Q: The target is a WGR domain-containing protein from Nocardiopsaceae, possibly just one domain of it: MDDGEDDDRHEAAAHIEWQKQGVWLVLWGSYTRRFWAYARWPVPRGGAVVSGVDADALYAEMRRVEREHGFLRWRHGSG

The starting binder is an antibody Fv: VH: QITLKESGPTLVKPTQTLTLTCTVSGFSLKYNGVNWIRQPPGKALEWLGVIGILNNKRYNAAFMSRLTITKDNSKNQVVLTMNNMDPVDTATYYCARRAYGYMVLVIDYWGQGTLVTVSS VL: DIQMTQSPSSLSASVGDRVTITCKASQDIDDELAWYQQKPGKAPKLLIYDATNRFTGVPDRFSGSGYGTDFTFTISSLQPEDIATYFCQQYYSYPYTFGQGTKLEIK

Folding the sequences together gives this model.
């Protein structure tokens, strides 16, 4: 079920979150069998949630949101 | 310090199977990926495939039928296997790190490469 | 597959010259483009990623610009050690693809 195989995926999610310096909350969804990321930075429309079937897909979606919604402007300009 | 080094045979006969090993140091295969790329003499680089975390794999469709990439995180090794080699497969073969984290999905560090010649 | 077309194929310039190389993608790749330097018989080295960002340790005479399909790589003042082949690579979608390269020589 979601035992030993999911442990590695939970660990990977935690590592991805650490690599992104905590600006995304990253989780493995045991039911959906997907990685999920929830923006912790101020995204227009009150936030963003993305997902991917693997880490590469999740990174691509996080990247798309970061570019589309001014993540670099937020990071550099504080606001 | 981040290093990658390719090892394996330098001469292969047509129809034989090529096996190359990439030995890495300075980063963990548990949390990083490795690409395989080749460069035929005098030609552009060709991406062959990548193995990422949790053994996630992607192959270039042009090679997918005869290409396998595997890894052993505890040995810091990534292995390329390519079946049915042909003289047109003569190239320098590189392994290279896929960076994860803030520098998403870029190839940042390359091995020195190994020339594989396929001839009768 | 996304095709990457570089221009020019080769280039001769003098030390101190400004050198410009272009790369065109066959479809929109946002800024997911890297530039590499490859000296004869050596592995490529990453110079620029995300179209504009210099990789660690890369001298500031190297720069990149562009977004979408048209990208430019510039060496602001050519040095003797910059003799190499330069090529672009997209990582927007699989398979990753490379430009054919631009061979840079010193006059």
């Amino acid at each position: 079920m979601d035992d030993g195989e999911d442990d590695d995926r939970h660990e990977a999610a935690a590592h991805i979150e650490w690599q992104k310096q905590g600006v995304w909350l990253v989780l493995w969804g045991s039911y959906t069998r997907r990685f999920w990321a929830y923006a912790r930075w101020p995204v227009p429309r009150g936030g963003a949630v993305v997902s991917g079937v693997d880490a590469d897909a999740l990174y691509a979606e996080m990247r798309r949101v970061e570019r589309e919604h001014g993540f670099l402007r937020w990071r550099h300009g504080s606001g | 310090q981040i290093t990658l080094k390719e090892s394996g045979p330098t001469l292969v006969k047509p129809t034989q199977t090529l096996t190359l090993t990439c030995t890495v140091s300075g980063f963990s295969l548990k949390y990083n990926g490795v690409n395989w790329i080749r460069q035929p003499p005098g030609k552009a680089l060709e991406w062959l495939g990548v193995i990422g975390i949790l053994n996630n794999k992607r192959y270039n469709a042009a090679f997918m039928s005869r290409l396998t990439i595997t890894k052993d995180n505890s040995k810091n090794q990534v292995v390329l296997t390519m079946n049915n080699m042909d003289p047109v497969d003569t190239a320098t073969y590189y392994c290279a790190r896929r960076a994860y984290g803030y520098m998403v999905l870029v190839i940042d560090y390359w091995g020195q490469g190994t020339l594989v010649t396929v001839s009768s | 597959d996304i095709q990457m077309t570089q221009s020019p194929s080769s280039l001769s310039a003098s030390v101190g010259d400004r050198v410009t190389i272009t790369c065109k993608a066959s479809q929109d790749i946002d800024d997911e483009l890297a530039w590499y330097q490859q000296k004869p018989g050596k592995a490529p080295k990453l110079l620029i990623y995300d179209a504009t960002n210099r990789f660690t340790g890369v001298p500031d005479r190297f720069s990149g610009s562009g977004y979408g399909t048209d990208f430019t790589f510039t060496i602001s003042s050519l040095q003797p050690e910059d003799i190499a082949t330069y090529f672009c690579q997209q990582y927007y979608s699989y398979p990753y693809t490379f430009g054919q390269g631009t061979k840079l020589e010193i006059k």

Where do they meet?

A: On a mostly helical surface, where target Glu11, Asp54 and Asp56 pair with basic heavy-chain residues, and target Arg63 and Arg67 with acidic light-chain ones. Binder residues are called heavy or light, and numbering runs sequentially along each chain. All structures and binding outcomes here are computed predictions, not measurements.

Q: The first step combines heavy Gly101→Trp and Leu105→Arg in CDR-H3. The glycine grazes target Gln19, Lys20 and Tyr59, and the leucine rests against target Asp56. Is this variant expected to bind less well than the start?

A: Yes, weaker binding is predicted. No reliable pose emerges, so the new contacts are unknown. Tryptophan may crowd the loop, but either edit could be responsible.

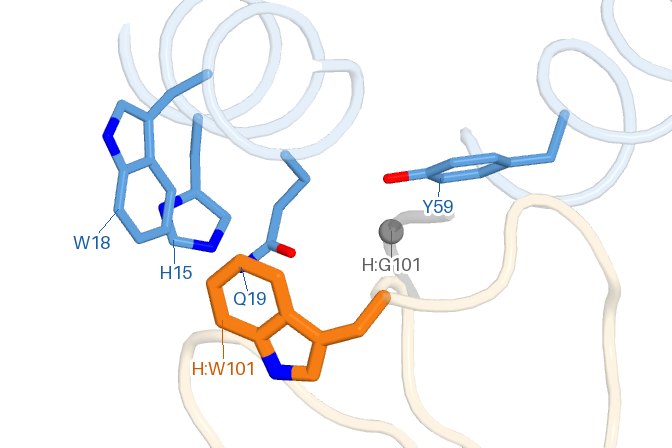
Heavy Gly101→Trp, laid onto the earlier pose, near target His15, Trp18, Gln19 and Tyr59, with the old residue gray, the new orange and the target blue. These views use one predicted model apiece and draw its polar contacts as dashes; the text counts only contacts that most of the models share.

Q: Heavy Asn32, in CDR-H1, has no lasting contact with the target. How would you rate Asn32→Tyr?

A: Very harmful, most likely. The variant cannot be placed with confidence, and the contacts do not explain the loss. A large ring might disturb the loop's shape.

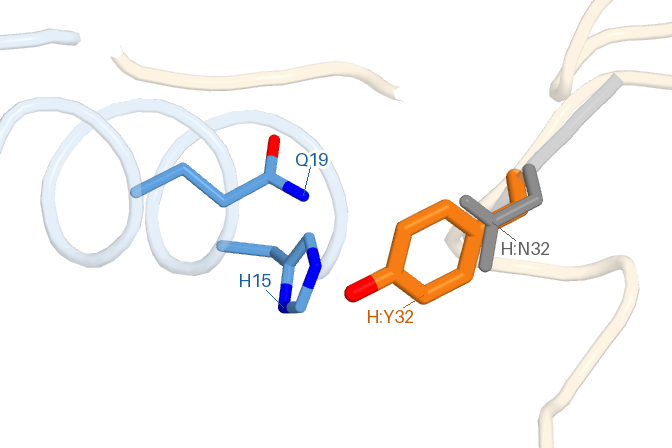
Heavy Asn32→Tyr near target His15 and Gln19.

Q: Next door, heavy Tyr31 hydrogen-bonds to target Glu11 and lies against His15. Is Tyr31→Arg enhancing, neutral or detrimental?

A: Detrimental to predicted affinity, with no dependable pose. Arginine could in principle pair with the glutamate, but a ring against the histidine may matter more.

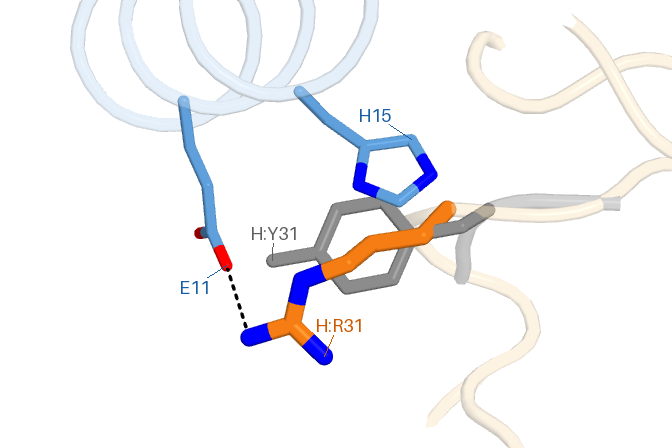
Heavy Tyr31→Arg beside target Glu11 and His15.

Q: Heavy Tyr100, in CDR-H3, hydrogen-bonds to target Asp56 and presses against it and Tyr59. In deciding what to keep, should we expect Tyr100→Phe to bind worse than the running best?

A: No, it is expected to bind about the same, though it is not carried forward. The phenylalanine meets target Gln19 instead, and heavy Tyr102 loses its contact with target Lys20. The hydroxyl seems dispensable, perhaps because the new packing compensates.

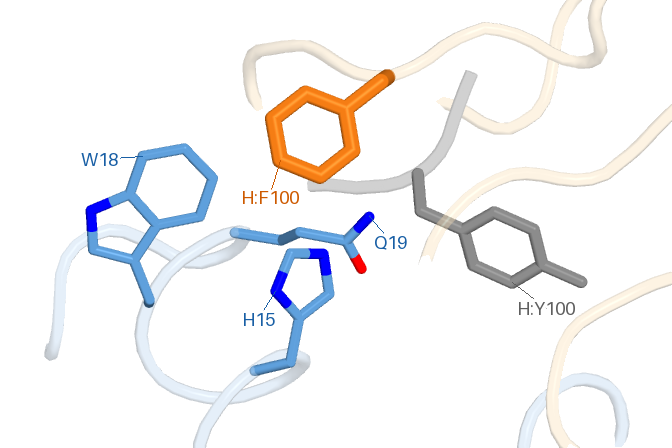
Heavy Tyr100→Phe near target His15, Trp18 and Gln19, with the old binder laid onto the new pose.

Q: Heavy Leu54, in CDR-H2, nestles against target Asp8, Arg9 and Phe35. Is Leu54→Trp tolerated without loss of affinity?

A: No, a large loss is predicted. There is no trustworthy pose to inspect, but the double ring is plausibly too big for the space leucine fills.

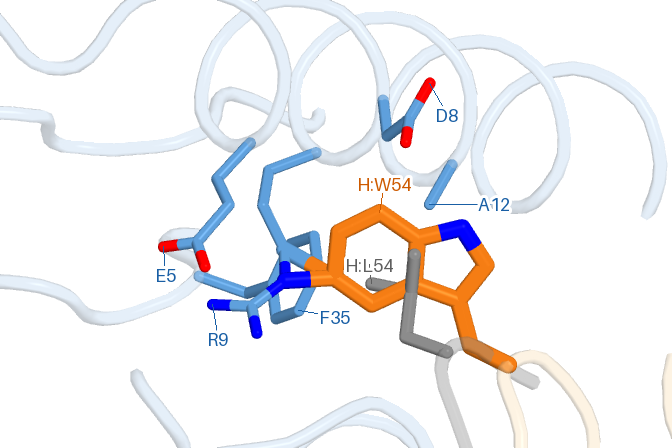
Heavy Leu54→Trp among target Asp8, Arg9, Ala12 and Phe35.

Q: Back at heavy Tyr31, which contacts target Glu11 and His15, is the Tyr31→His variant expected to bind less well than the running best?

A: No, comparable binding is predicted, and the start remains the running best. Histidine preserves both the hydrogen bond to target Glu11 and the packing against His15, suggesting that a smaller ring can do the same job.

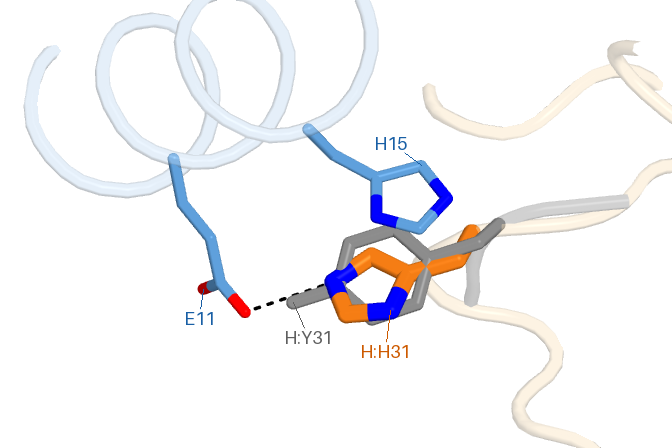
Heavy Tyr31→His beside target Glu11 and His15.

Q: Heavy Lys30, in CDR-H1, forms a salt bridge with target Glu11. How does Lys30→Asn rate?

A: Harmful, most likely. The pose is uncertain, but a short, neutral asparagine cannot form that salt bridge, which may account for the loss.

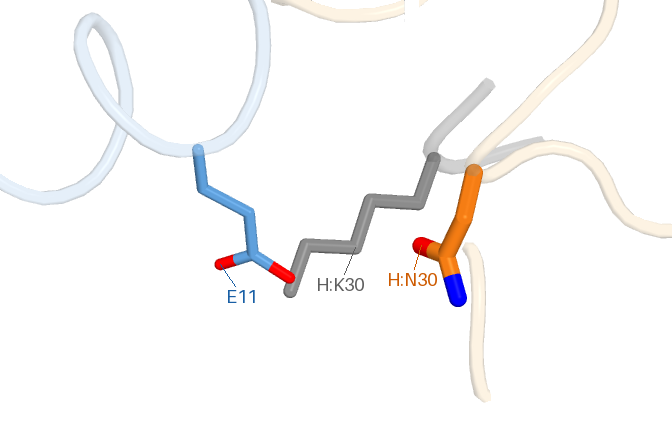
Heavy Lys30→Asn near target Glu11.

Q: This step pairs heavy Tyr31→Leu with Tyr102→Trp. The first tyrosine contacts target Glu11 and His15; the second, in CDR-H3, lies against target Lys20 and Phe71 and hydrogen-bonds to Arg75. How would you classify the effect?

A: Detrimental, by prediction, and no clear pose results. Losing one ring or enlarging the other could be the cause; this step cannot separate them.

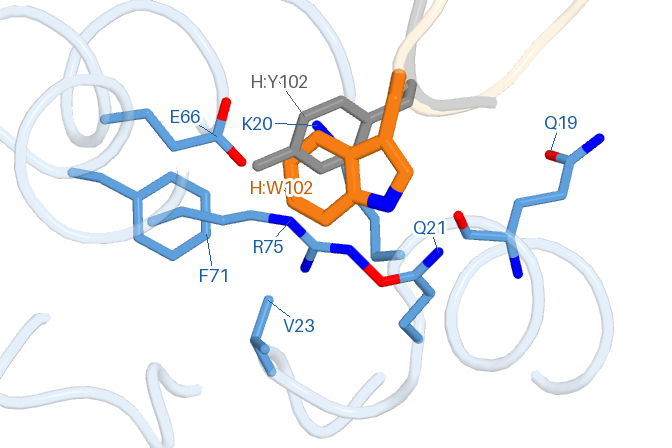
Heavy Tyr102→Trp near target Lys20, Gln21, Val23, Phe71 and Arg75.

Q: Heavy Ile53, in CDR-H2, sits against target Ala55. Should the Ile53→Gln variant bind worse than the running best?

A: Yes, it is predicted to bind worse. Its contacts are unresolved, but a polar amide is probably a poorer partner for alanine's methyl group.

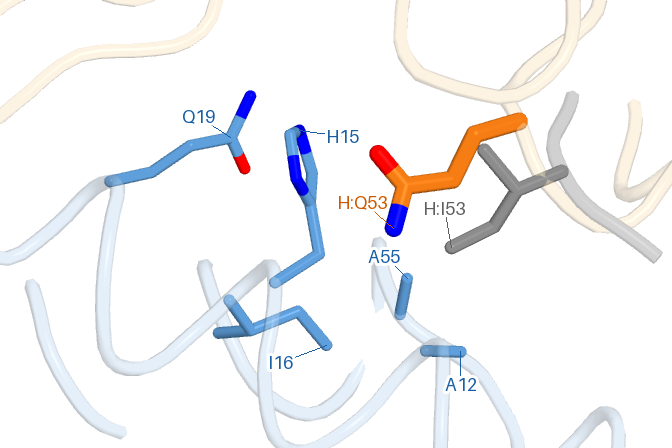
Heavy Ile53→Gln near target Ala12, Ile16 and Ala55.

Q: Heavy Tyr31→Phe and Tyr102→Phe remove the hydroxyls from the tyrosines that hydrogen-bond to target Glu11 and Arg75, respectively. Is the pair tolerated?

A: Yes, and predicted affinity even improves, making this the running best. Heavy Phe31 lies against target Glu11 and His15, while heavy Phe102 contacts target Lys20, Gln21, Val23, Phe71 and Arg75. Broader nonpolar packing may outweigh the lost hydrogen bonds, though neither edit can be credited alone.

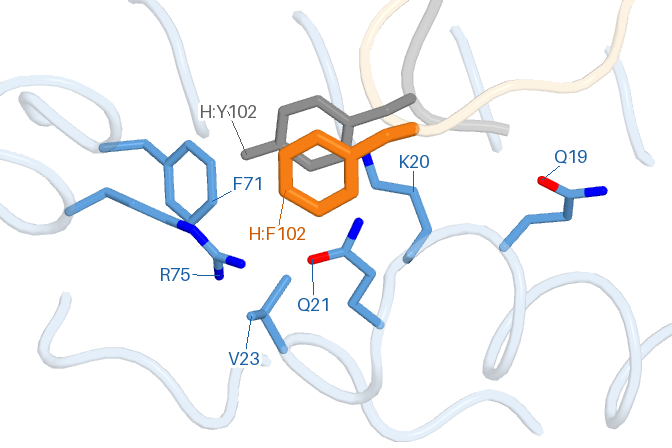
Heavy Tyr102→Phe among target Lys20, Gln21, Val23, Phe71 and Arg75.

Q: On that background come heavy Lys30→Tyr and Leu54→Asp. The lysine pairs with target Glu11, and the leucine touches target Asp8, Arg9 and Phe35. How do these edits rate?

A: Very harmful, most likely. Heavy Tyr30 only brushes target His15. Heavy Asp54 touches target Phe35, Asp54 and Ala55, hydrogen-bonding to the alanine's backbone, but this brings two negative aspartates close together. Heavy Ile53 gains contact with target Ile16, while heavy Phe31 loses target Glu11. Repulsion and the missing salt bridge could both contribute.

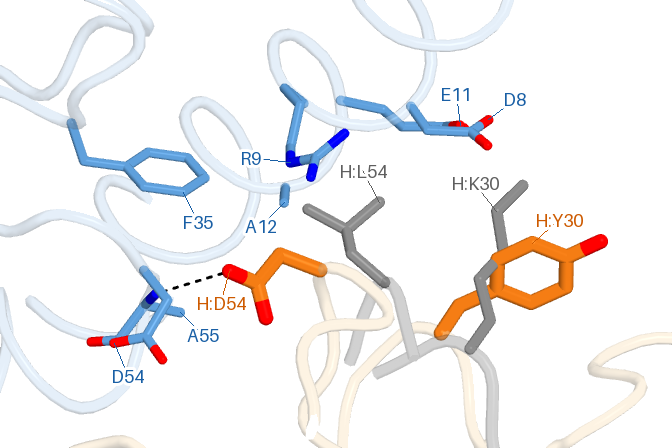
Heavy Leu54→Asp and Lys30→Tyr with target Glu11, Phe35, Asp54 and Ala55.

Q: Now heavy Leu54→Trp comes with Tyr100→Ser. The leucine meets target Asp8, Arg9 and Phe35, and the tyrosine target Asp56 and Tyr59. Enhancing, neutral or detrimental?

A: Strongly detrimental in the prediction, with no reliable pose. The tryptophan alone gives a large computed loss on the starting design, so it may suffice here; serine's share is unknown.

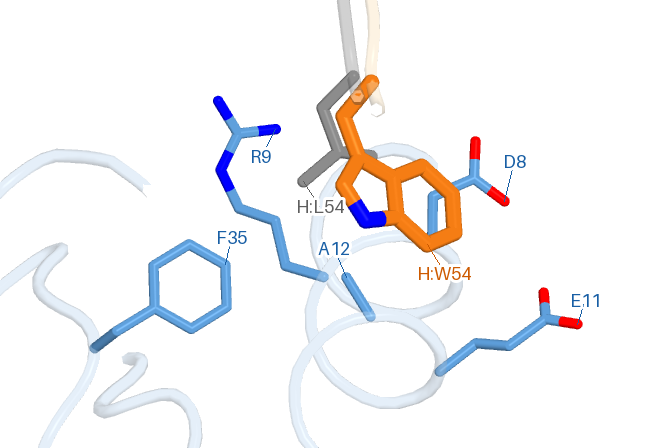
Heavy Leu54→Trp, laid onto the earlier pose, near target Asp8, Arg9, Ala12 and Phe35.

Q: In the running best, heavy Leu105 has no stable contact with the target. Should we expect Leu105→Phe to bind worse?

A: No, it is expected to bind better, and it becomes the running best. The phenylalanine settles against target Asp56, Tyr59 and Ala60. Its larger, flat side chain apparently reaches helical surface that leucine does not hold.

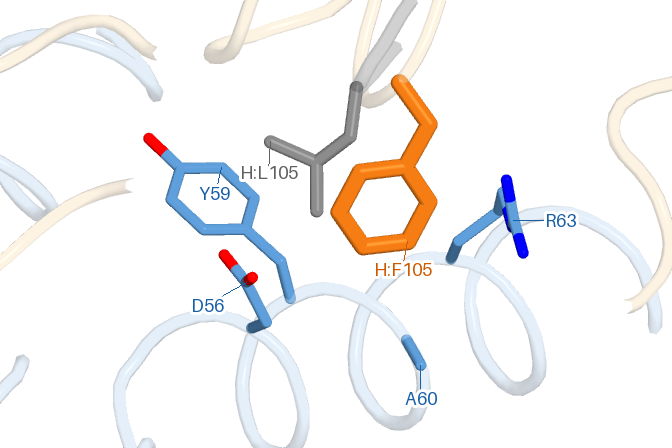
Heavy Leu105→Phe beside target Asp56, Tyr59, Ala60 and Arg63.

Q: Heavy Lys30 now both packs and pairs with target Glu11, and the backbone of heavy Gly101 hydrogen-bonds to target Lys20 and Tyr59. Are Lys30→Trp and Gly101→Phe tolerated together?

A: No, modelled affinity falls sharply, and the pose is uncertain. One edit removes a paired charge and the other may crowd a close backbone approach, so either could matter.

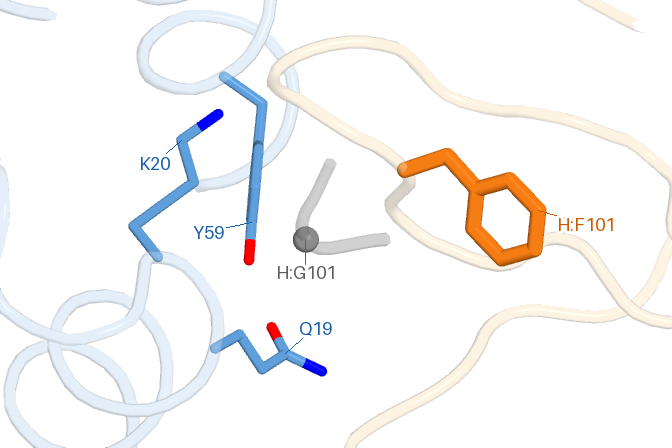
Heavy Gly101→Phe, laid onto the earlier pose, near target Gln19, Lys20 and Tyr59.

Q: Heavy Leu54 currently touches target Asp8, Arg9, Ala12 and Phe35. Is the Leu54→Phe variant expected to bind less well than the running best?

A: Yes, weaker binding is predicted. Of those partners, only Ala12 remains. Heavy Lys30 and Phe31 also stop packing against target Glu11, and heavy Gly101 loses its bond to target Tyr59. This spot seems to need leucine's shape as well as its nonpolar character.

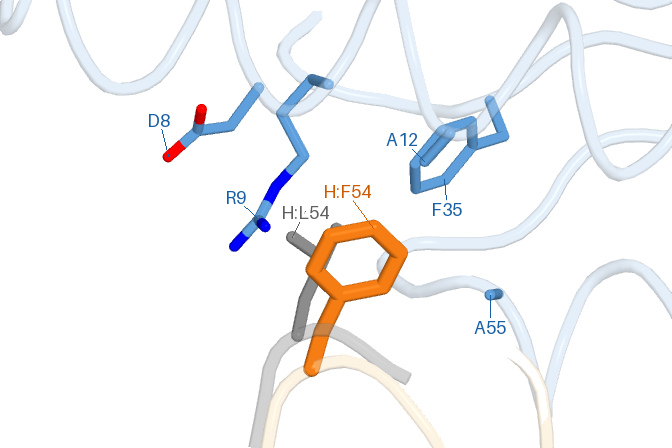
Heavy Leu54→Phe near target Asp8, Arg9, Ala12 and Phe35.

Q: Heavy Gly101→Tyr replaces the glycine whose backbone bonds to target Lys20 and Tyr59. How would you rate it?

A: Very harmful, most likely. The tyrosine finds no lasting partner. Heavy Met103 gains contacts with target Glu66, Phe71 and Leu72, but heavy Phe31 loses its backbone bond to target Gln19, and heavy Tyr100 and Val104 stop packing against target Asp56 and Tyr59, respectively. Bulk here appears to shift the whole fit.

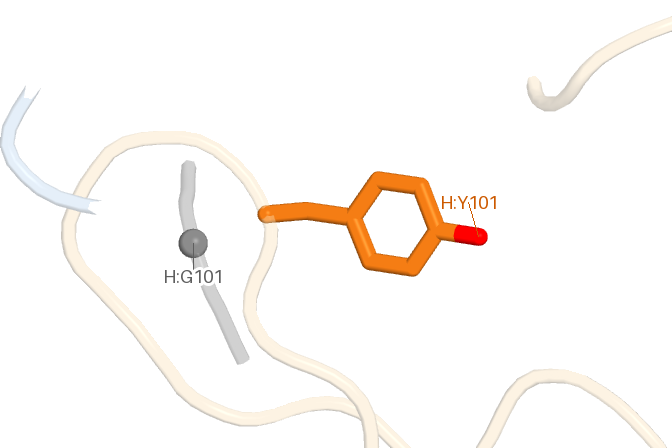
Heavy Gly101→Tyr, with the old binder laid onto the new pose and no target residue close enough to draw.

Q: Which design is best overall?

A: The one carrying heavy Tyr31→Phe, Tyr102→Phe and Leu105→Phe. It is predicted to bind far better than the start, with moderate confidence in its modelled interface. Its sequence is: VH: QITLKESGPTLVKPTQTLTLTCTVSGFSLKFNGVNWIRQPPGKALEWLGVIGILNNKRYNAAFMSRLTITKDNSKNQVVLTMNNMDPVDTATYYCARRAYGFMVFVIDYWGQGTLVTVSS VL: DIQMTQSPSSLSASVGDRVTITCKASQDIDDELAWYQQKPGKAPKLLIYDATNRFTGVPDRFSGSGYGTDFTFTISSLQPEDIATYFCQQYYSYPYTFGQGTKLEIK

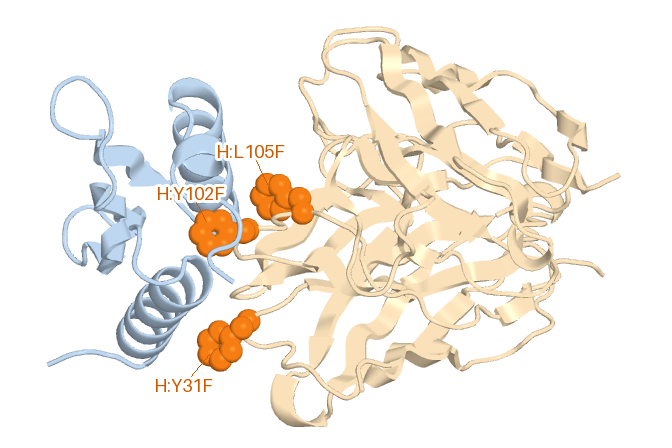
The whole final complex, with the target pale blue, the binder pale orange and the side chains that differ from the start as orange spheres.

Q: What does this target want from a binder?

A: The predictions favor rings at three heavy positions: 31 against target Glu11 and His15, 102 against target Val23 and Phe71, and 105 against target Tyr59 and Ala60. Phenylalanine suits all three, though only at 105 is its benefit isolated. They also favor keeping heavy Leu54 by target Phe35, nonpolar heavy Ile53 by target Ala55, and tiny heavy Gly101 where the backbone comes close.

Complementary charges complete the interface. Heavy Lys30 pairs with target Glu11 and, although no edit probes them, heavy Arg98 pairs with target Asp56, while light Asp31, Glu32 and Asp50 face target Arg63 and Arg67. The predictions disfavor large rings at heavy 32, 54 and 101, loss of the positive charge at heavy 30 and, less certainly, an acidic side chain beside target Asp54.